# Covering a Hydrophobic Face on a Capsid Protein

The target is a capsid protein from Lactobacillales, possibly one domain of it. The binder covers a broad, largely hydrophobic surface: a strand edge with its adjoining loop, flanked by helices rich in methionine, leucine and aromatic side chains, with a few charged residues among them. The binder is a 68-residue minibinder. Its first helix, a central strand with the loops on either side, and its second helix all meet the target.

Structures and outcomes alike were computed by a prediction model, not measured. Each variant was compared with the parent sequence, the best design so far. Its swaps were carried forward only if it was predicted to bind better.

Target sequence: MVKIKVDIANIERKLSAGNLKRARVIMMNQMLMDMQPFVPNDMGTLQQTGTIGVDRKSLHWVTPYAKPMYYGMIKNLHGVYFIKNWTTPGTGPYWDLRAKGLFMSDWEKVFLRGLGL

Starting binder sequence: MTEEERKELEEEIEELKKRLAKRVVEKAFKPDDKDDDDDFIILFKDIEPDEKIIEIAKEIIEAYKKLQ

Co-folded model of the target and the binder:
Amino acid sequence: MVKIKVDIANIERKLSAGNLKRARVIMMNQMLMDMQPFVPNDMGTLQQTGTIGVDRKSLHWVTPYAKPMYYGMIKNLHGVYFIKNWTTPGTGPYWDLRAKGLFMSDWEKVFLRGLGL
Amino acid sequence: MTEEERKELEEEIEELKKRLAKRVVEKAFKPDDKDDDDDFIILFKDIEPDEKIIEIAKEIIEAYKKLQ
Repeated sequence: MVKIKVDIANIERKLSAGNLKRARVIMMNQMLMDMQPFVPNDMGTLQQTGTIGVDRKSLHWVTPYAKPMYYGMIKNLHGVYFIKNWTTPGTGPYWDLRAKGLFMSDWEKVFLRGLGL
Repeated sequence: MTEEERKELEEEIEELKKRLAKRVVEKAFKPDDKDDDDDFIILFKDIEPDEKIIEIAKEIIEAYKKLQ
């Protein structure tokens, strides 16, 4: 068994705020890819608009009715109207939570690998 | 240090790494639904390493210092 020599300066660099942010962005890109099978795709536009925000802190979808599609409902002054028909099989609301149910452990591993630990 | 002590510390480091990664992933799942704009959904709102993430990172560094 080979014992790995500890280099504290290297460990501190891998756990720096900058490297934590870099590893998180790597993980967020993987999250986007893993969410794609669940994102509604009526005309191919909603799925294609998924991106990491300019601030590098969030995932964004921008297309007509993106928010109602995520919640599976339209809310207005007269009530709540649930969306029943999803054009692409397997897609629908809450695509981040559905992907989380399958890939959370993988995302943790992607983050740690990106960190270099 | 003894071989058993080293093994226990290595296990602690691995557990701290898991806690770190779990915190980072779990922090993400808070959609911002207070905007009136139906054409826009924001998920995964995490600006910088928070105080908890920074604390876990420090614990990992201190554990590695003990292995030295």

## E48R/I60A

Logged: E48R/I60A. Predicted affinity for the target: much worse. In the parent sequence, E48, in the loop after the strand, lay near target K21 without a firm contact, while I60 on helix 2 rested against target L15. The model found no settled placement for the variant, so its new contacts cannot be read. A plausible reason is that arginine brought positive charge towards K21 while alanine gave up hydrophobic bulk at L15. The two effects cannot be separated.

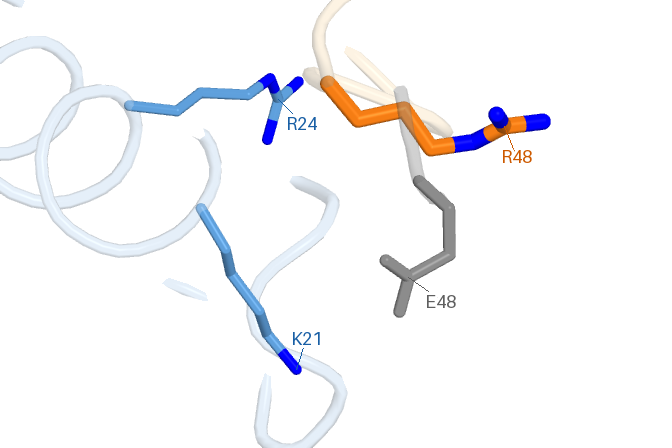
E48R laid onto the earlier design's pose near target K21 and R24, with the old side chain gray, the new one orange and the target's residues blue. Here and below, any dashes link polar atoms that lie close in one sampled model; the discussion ignores those that don't recur across predictions.

## F40Y/L43M

With F40Y/L43M, binding was predicted to hold steady versus the parent sequence. F40, on the binder's strand, had packed against target H60 and V62; Y40 kept only V62. M43 retained all that L43 had: a backbone pairing with L59 and contacts with W61, Y70 and D96. Elsewhere, F29 reached M35 and I41 lost K67. Methionine is hydrophobic and close to leucine in size, which probably explains the easy exchange at 43.

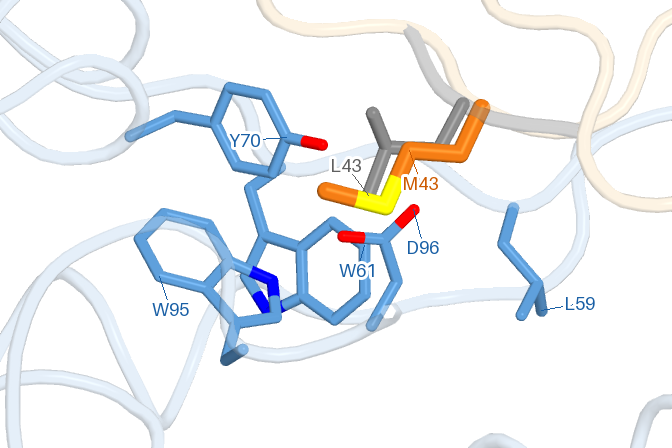
L43M beside target L59, W61, Y70, W95 and D96.

## P31F/Y64M/K65W

The takeaway for P31F/Y64M/K65W: predicted binding deteriorated badly. Loop residue P31 had met target Y70; F31 met D96 and L97 instead. Near the end of helix 2, Y64 had covered V6 and I11, but M64 held no steady contact, and the residue at 65 moved from I8 to I4 as lysine became tryptophan. The whole binder shifted, and helix 1 lost L20's contact with F111, V24's with M27 and V25's with W107. The bulk of tryptophan may have helped displace the binder, though no single swap can be blamed.

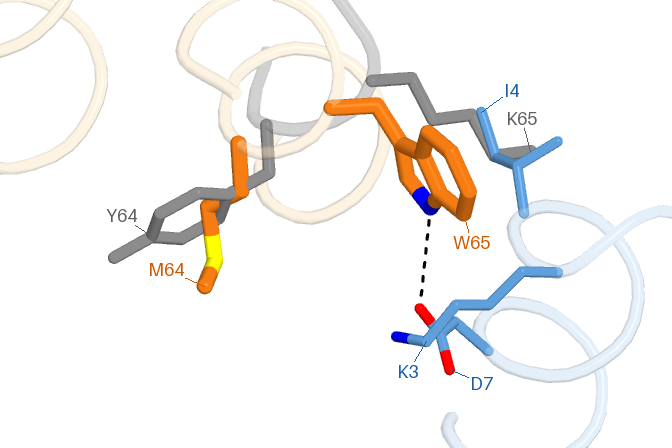
Y64M and K65W near target K3, I4 and D7, with the old binder laid onto the new pose.

## L20S/I42L

The L20S/I42L variant was predicted to bind the target far less tightly than the parent sequence. L20, on helix 1, had rested against target F111, and I42, on the strand, against H60. No reliable placement emerged for the variant. Serine is small and polar, a poor partner for F111, whereas leucine and isoleucine are close in size and character. Suspicion therefore falls on L20S, without proof.

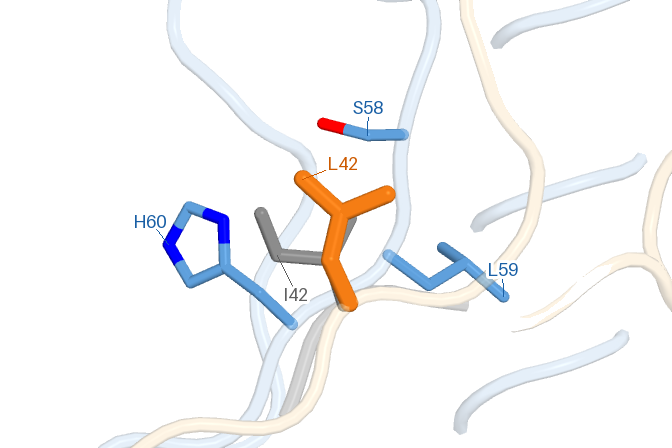
I42L beside target S58, L59 and H60.

## K17G/P31A/F40L

Logged: K17G/P31A/F40L. Predicted affinity for the target: maintained. K17, on helix 1, had packed against target L112 and L117; G17 only grazed L112. A31 was left with marginal contact to Y70 and Y71, and L40 with light touches on H60, W61, V62, A66 and K67. D46 also lost its backbone pairing with K57. Binder I41, however, gained Y71 and W95, hydrophobic contacts that may have offset the losses.

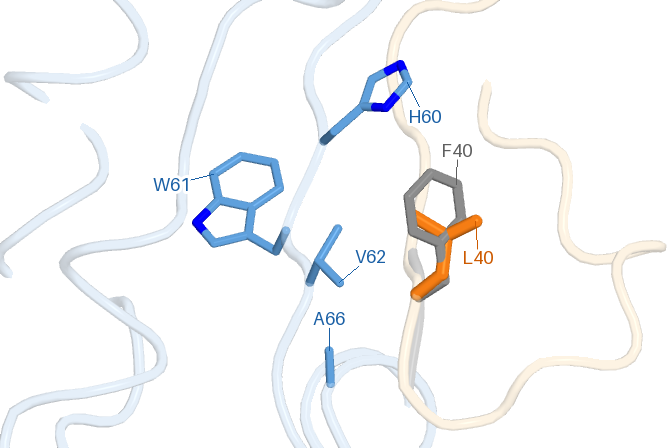
F40L beside target H60, W61, V62 and A66.

## K17H/D38F/D46N

For K17H/D38F/D46N, predicted binding held steady versus the parent sequence. H17 kept L112 and L117. In the loop before the strand, F38 kept its backbone bond to K67 and its contact with P68, lost the backbone bond to A66 and added I74. N46 gave up D46's salt bridge with target R24 but stayed against it, kept the backbone pairing with K57 and packed on that residue too. Elsewhere, D33 formed a salt bridge with K67, I41 gained W95 and A57 lost L15. The new salt bridge may have made up for the one lost.

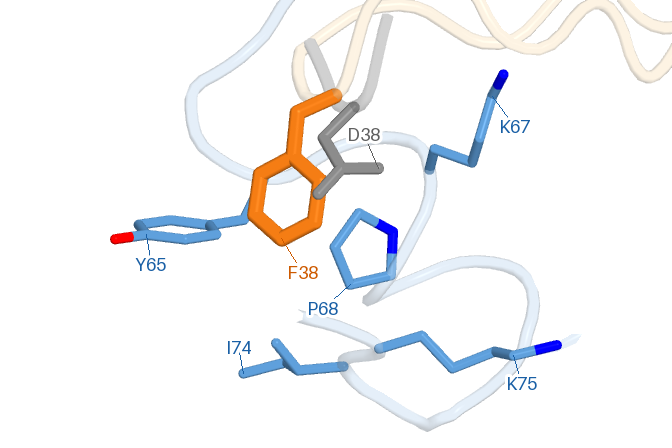
D38F beside target Y65, K67, P68, I74 and K75.

## L20M/L43T

The takeaway for L20M/L43T: predicted binding was unchanged. M20 kept F111 and added L15. T43 lost L43's backbone pairing with L59 and its contacts with W61, Y70 and D96, meeting H60 instead. Other backbone bonds rearranged: D39 gained one to K67 and F40 one to T63, while D38 lost those to A66 and K67. I41 gained V62, and D33 lost its packing on Y71. Methionine's hydrophobic bulk plausibly preserved the contact at F111.

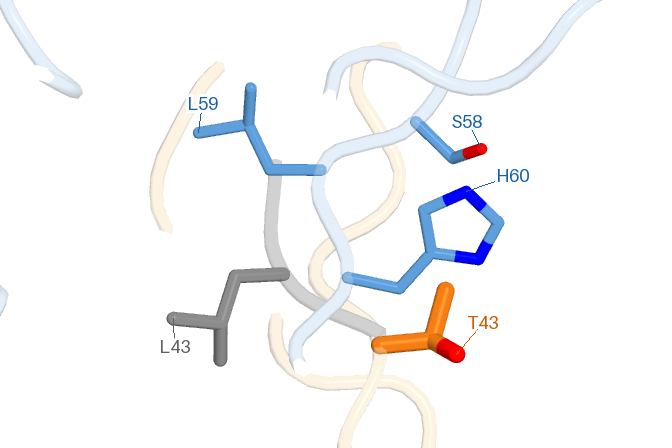
L43T beside target S58, L59 and H60, with the old binder laid onto the new pose.

## L20K/F40Y/I41Y

The L20K/F40Y/I41Y variant was predicted to bind the target far less tightly than the parent sequence. L20 had faced F111, F40 had covered H60 and V62, and I41 had paired with W61 through its backbone while packing on W61, A66, K67 and Y70. The model gave no dependable placement for the replacements. F40Y had been tolerated alongside L43M, so the likelier causes are a charged lysine replacing a hydrophobic contact at F111, the larger tyrosine at 41, or both.

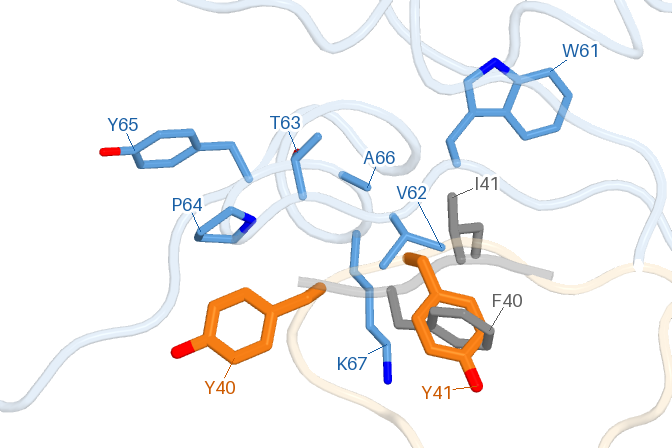
I41Y and F40Y beside target W61, V62, T63, P64, Y65, A66 and K67.

## R6K/D37E

Logged: R6K/D37E. Predicted affinity for the target: maintained. R6, early in helix 1, had no steady target contact, while K6 met I4. D37, in the loop before the strand, lay close to K67 with only slight contact, and E37 did the same. Both swaps preserved charge, which fits the small effect.

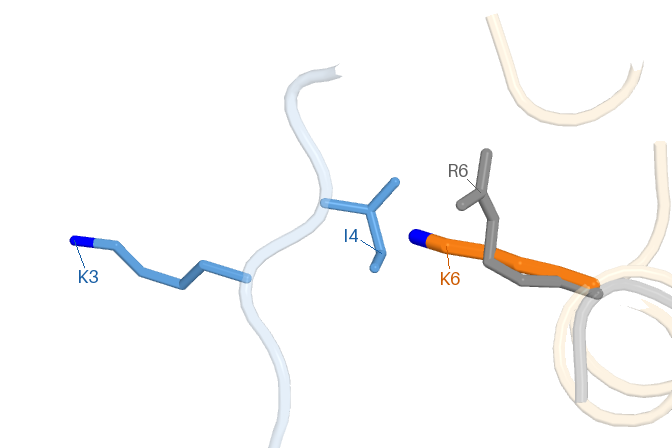
R6K beside target K3 and I4.

## D39T/L43M

With D39T/L43M, predicted binding held steady versus the parent sequence. D39 had paired with T63 through its backbone, bonded to Y65's backbone through its side chain and packed on T63 and P64. T39 only skimmed W61, V62, A66 and K67. M43 this time lost L59, W61, Y70 and D96 and moved to K57 and S58. D33 lost its packing on Y71, D35 its backbone bond to K67, and D38 its backbone bond to A66. Binder D37 gained backbone bonds to A66 and K67 and a contact with P68, which may have compensated.

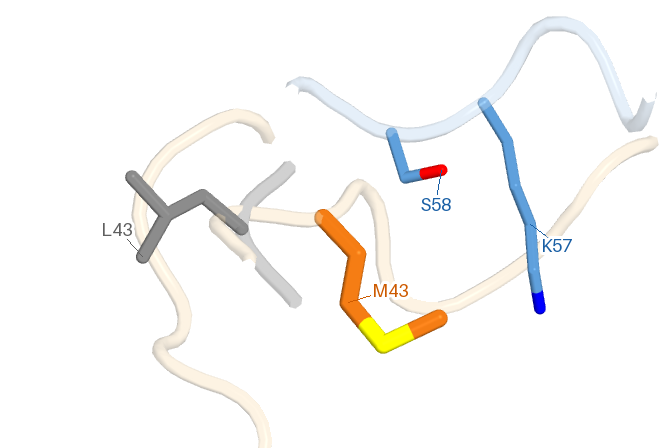
L43M beside target K57 and S58, with the old binder laid onto the new pose.

## D33G/D39N

The takeaway for D33G/D39N: predicted binding did not change. G33 lost D33's hydrogen bond and packing at target Y71, though I41 gained contact with that tyrosine. N39 reproduced every contact of D39. Asparagine is similar in size to aspartate and still polar, so the negative charge itself appears dispensable at 39.

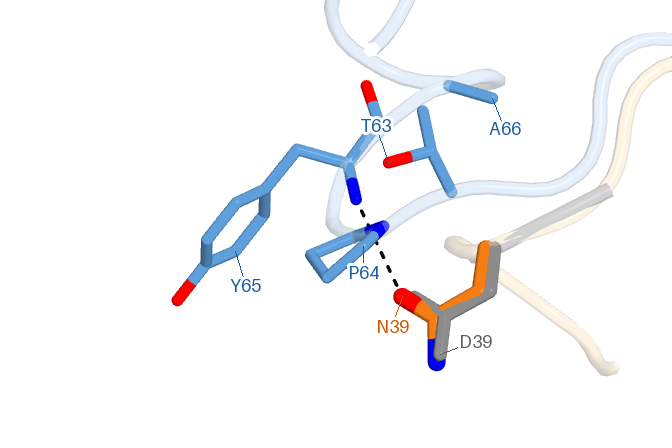
D39N beside target T63, P64, Y65 and A66.

## F40A/I47V

The F40A/I47V variant was predicted to bind the target more tightly than the parent sequence, so both swaps were carried forward. A40 gave up F40's packing on H60 and V62 for slight contact with W61, V62, A66 and K67. In the loop after the strand, I47 had only grazed K57, while V47 packed on both R24 and K57. I41 gained Y71 and W95, and F44 gained a backbone bond to R24, though D46 lost its backbone pairing with K57. Less bulk at 40 may have helped I41 settle, but the swaps were not tested apart.

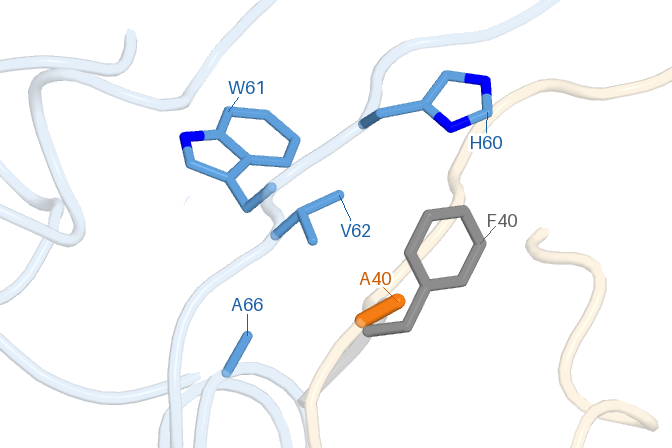
F40A beside target H60, W61, V62 and A66.

## V25I/D39N/I42L

Logged: V25I/D39N/I42L. Predicted affinity for the target: maintained. On helix 1, I25 kept V25's contacts with M104, W107 and E108 and added M27 and M31. N39 again matched D39, and L42 stayed on H60. K22 gained M104, E26 a salt bridge with K100, and P31 contact with Y70, while V24 lost M27 and F44 lost D96. The contacts do not explain why these gains brought no predicted benefit.

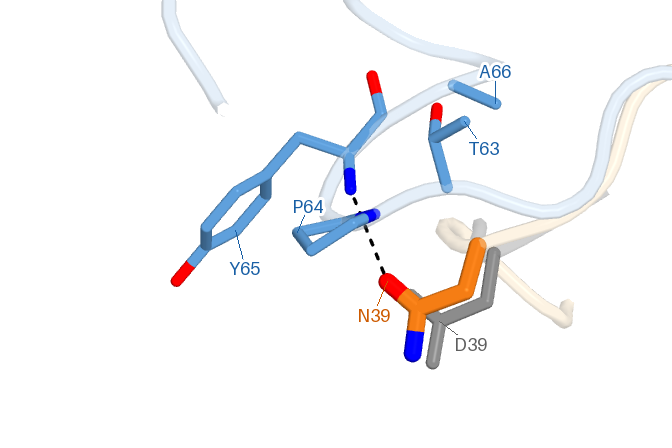
D39N beside target T63, P64, Y65 and A66.

## A40I/K65I

For A40I/K65I, predicted binding deteriorated versus the parent sequence. I40 recovered packing on V62, and I65 held I8 as K65 had. Nearby, F44 gained R24 and M27 but lost M35 and D96, and V47 lost R24. Restored bulk at 40 may have disturbed these neighbors, although K65I could also have contributed.

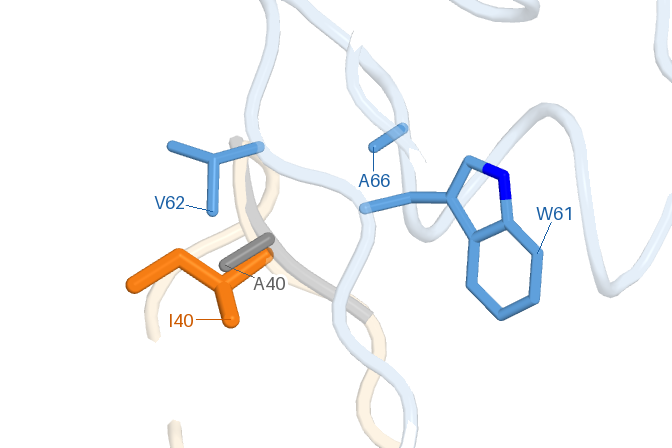
A40I beside target W61, V62 and A66.

## A21T/F44V

The takeaway for A21T/F44V: predicted binding worsened. T21, on helix 1, kept E108 and L112 and added F111. F44, just after the strand, had packed on M28, M31, M35, L59 and D96, with a backbone bond to R24. V44 kept only M28 and L59, plus a new backbone pairing with S58, and F29 lost L97. Valine is probably too small to fill phenylalanine's place among the methionines, though A21T was not ruled out.

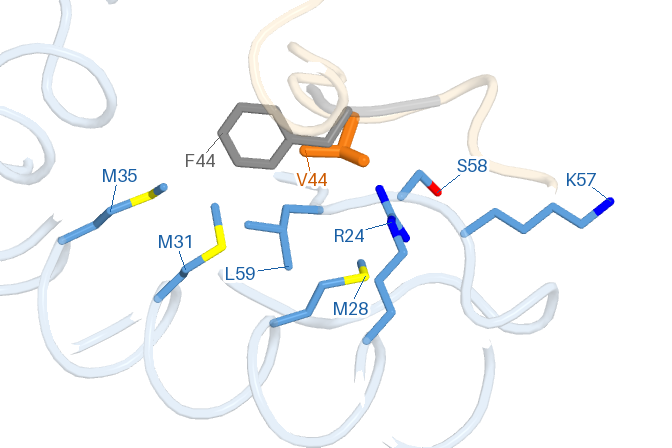
F44V beside target R24, M28, M31, M35, K57, S58 and L59.

## A28M/D39N/Q68A

The A28M/D39N/Q68A variant was predicted to bind the target more tightly than the parent sequence, and all three swaps were carried forward. A28, on helix 1, had only brushed M27 and M31; M28 packed on R24, M27, M28 and M31 of the target. N39 kept D39's contacts, and A68, at the binder's end, retained slight contact with V6 but not I8. V25 gained M27 as V24 lost it, the backbone bond to R24 passed from F44 to V47, F44 lost M35, and E48 gained K57. The larger hydrophobic side chain at 28 is the likeliest source of the gain, since D39N had twice accompanied unchanged predictions, but Q68A was not isolated.

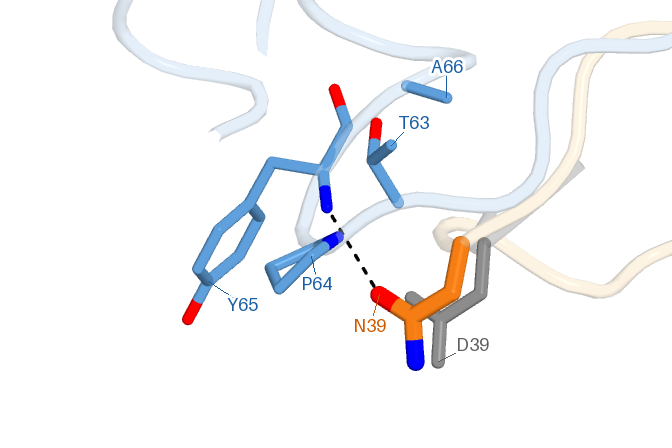
D39N beside target T63, P64, Y65 and A66.

## K17L/V25I/D37K

Logged: K17L/V25I/D37K. Predicted affinity for the target: maintained. L17 kept L112 and L117, I25 added M31 and W107 to V25's contacts, and K37 stayed near K67 as D37 had. A21 gained F111 and A68 gained I8. Against this, N39 lost its side-chain bond to Y65's backbone, V47 its backbone bond to R24, and E48 its contact with K57. These losses may have canceled the added hydrophobic contact.

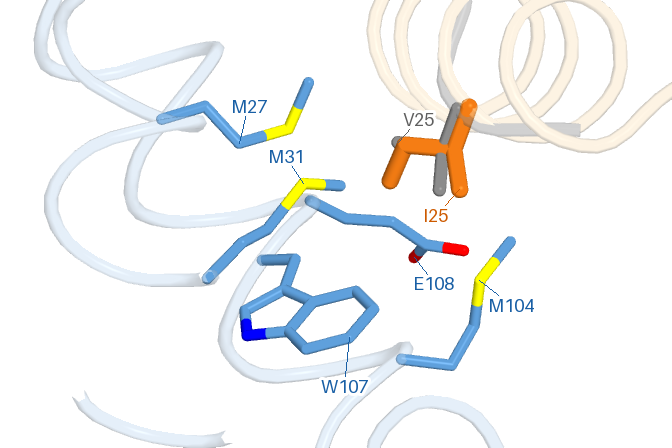
V25I beside target M27, M31, M104, W107 and E108.

## The final design

The best design overall was the parent sequence carrying A28M, D39N, F40A, I47V and Q68A, predicted to bind better than the starting binder.

Final binder sequence: MTEEERKELEEEIEELKKRLAKRVVEKMFKPDDKDDDDNAIILFKDVEPDEKIIEIAKEIIEAYKKLA

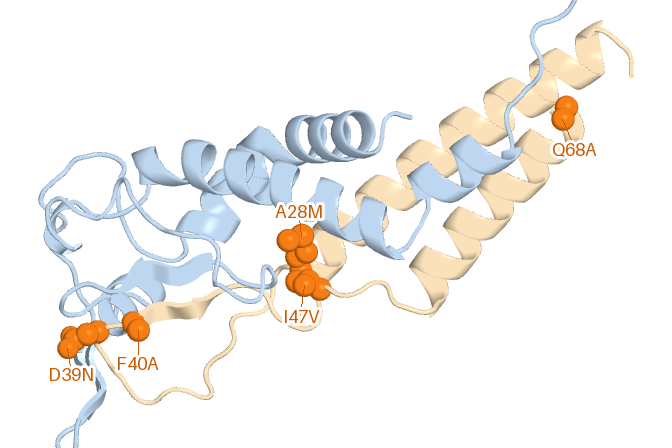
The whole final complex, with the target pale blue, the binder pale orange and the side chains that differ from the start shown as orange spheres.

## What this target wants from a binder

The predictions favor a hydrophobic helix 1. Position 20 needs a sizeable nonpolar side chain against target F111: methionine was tolerated, while serine and lysine each appeared in variants predicted to be far worse. Position 28 appears to reward methionine among target M27, M28 and M31, and position 25 accepts valine or isoleucine.

On the strand, I41 joins backbone pairing to broad hydrophobic contact and is best left alone. Its neighbor at 40 seems better small, though alanine was tested only with I47V and its reversal to isoleucine only with K65I. Phenylalanine at 44 looks worth keeping beside the methionines. Position 43 is forgiving, as leucine, methionine and threonine all served.

Positions 17, 37 and 39 also tolerate change, and asparagine at 39 can preserve aspartate's contacts. On helix 2, I60 and Y64 cover hydrophobic target residues, and changes there came only in variants predicted to be far worse, always with other swaps. The predictions advise against polar or charged side chains facing F111, added positive charge near K21 and R24, and several bulky changes at once.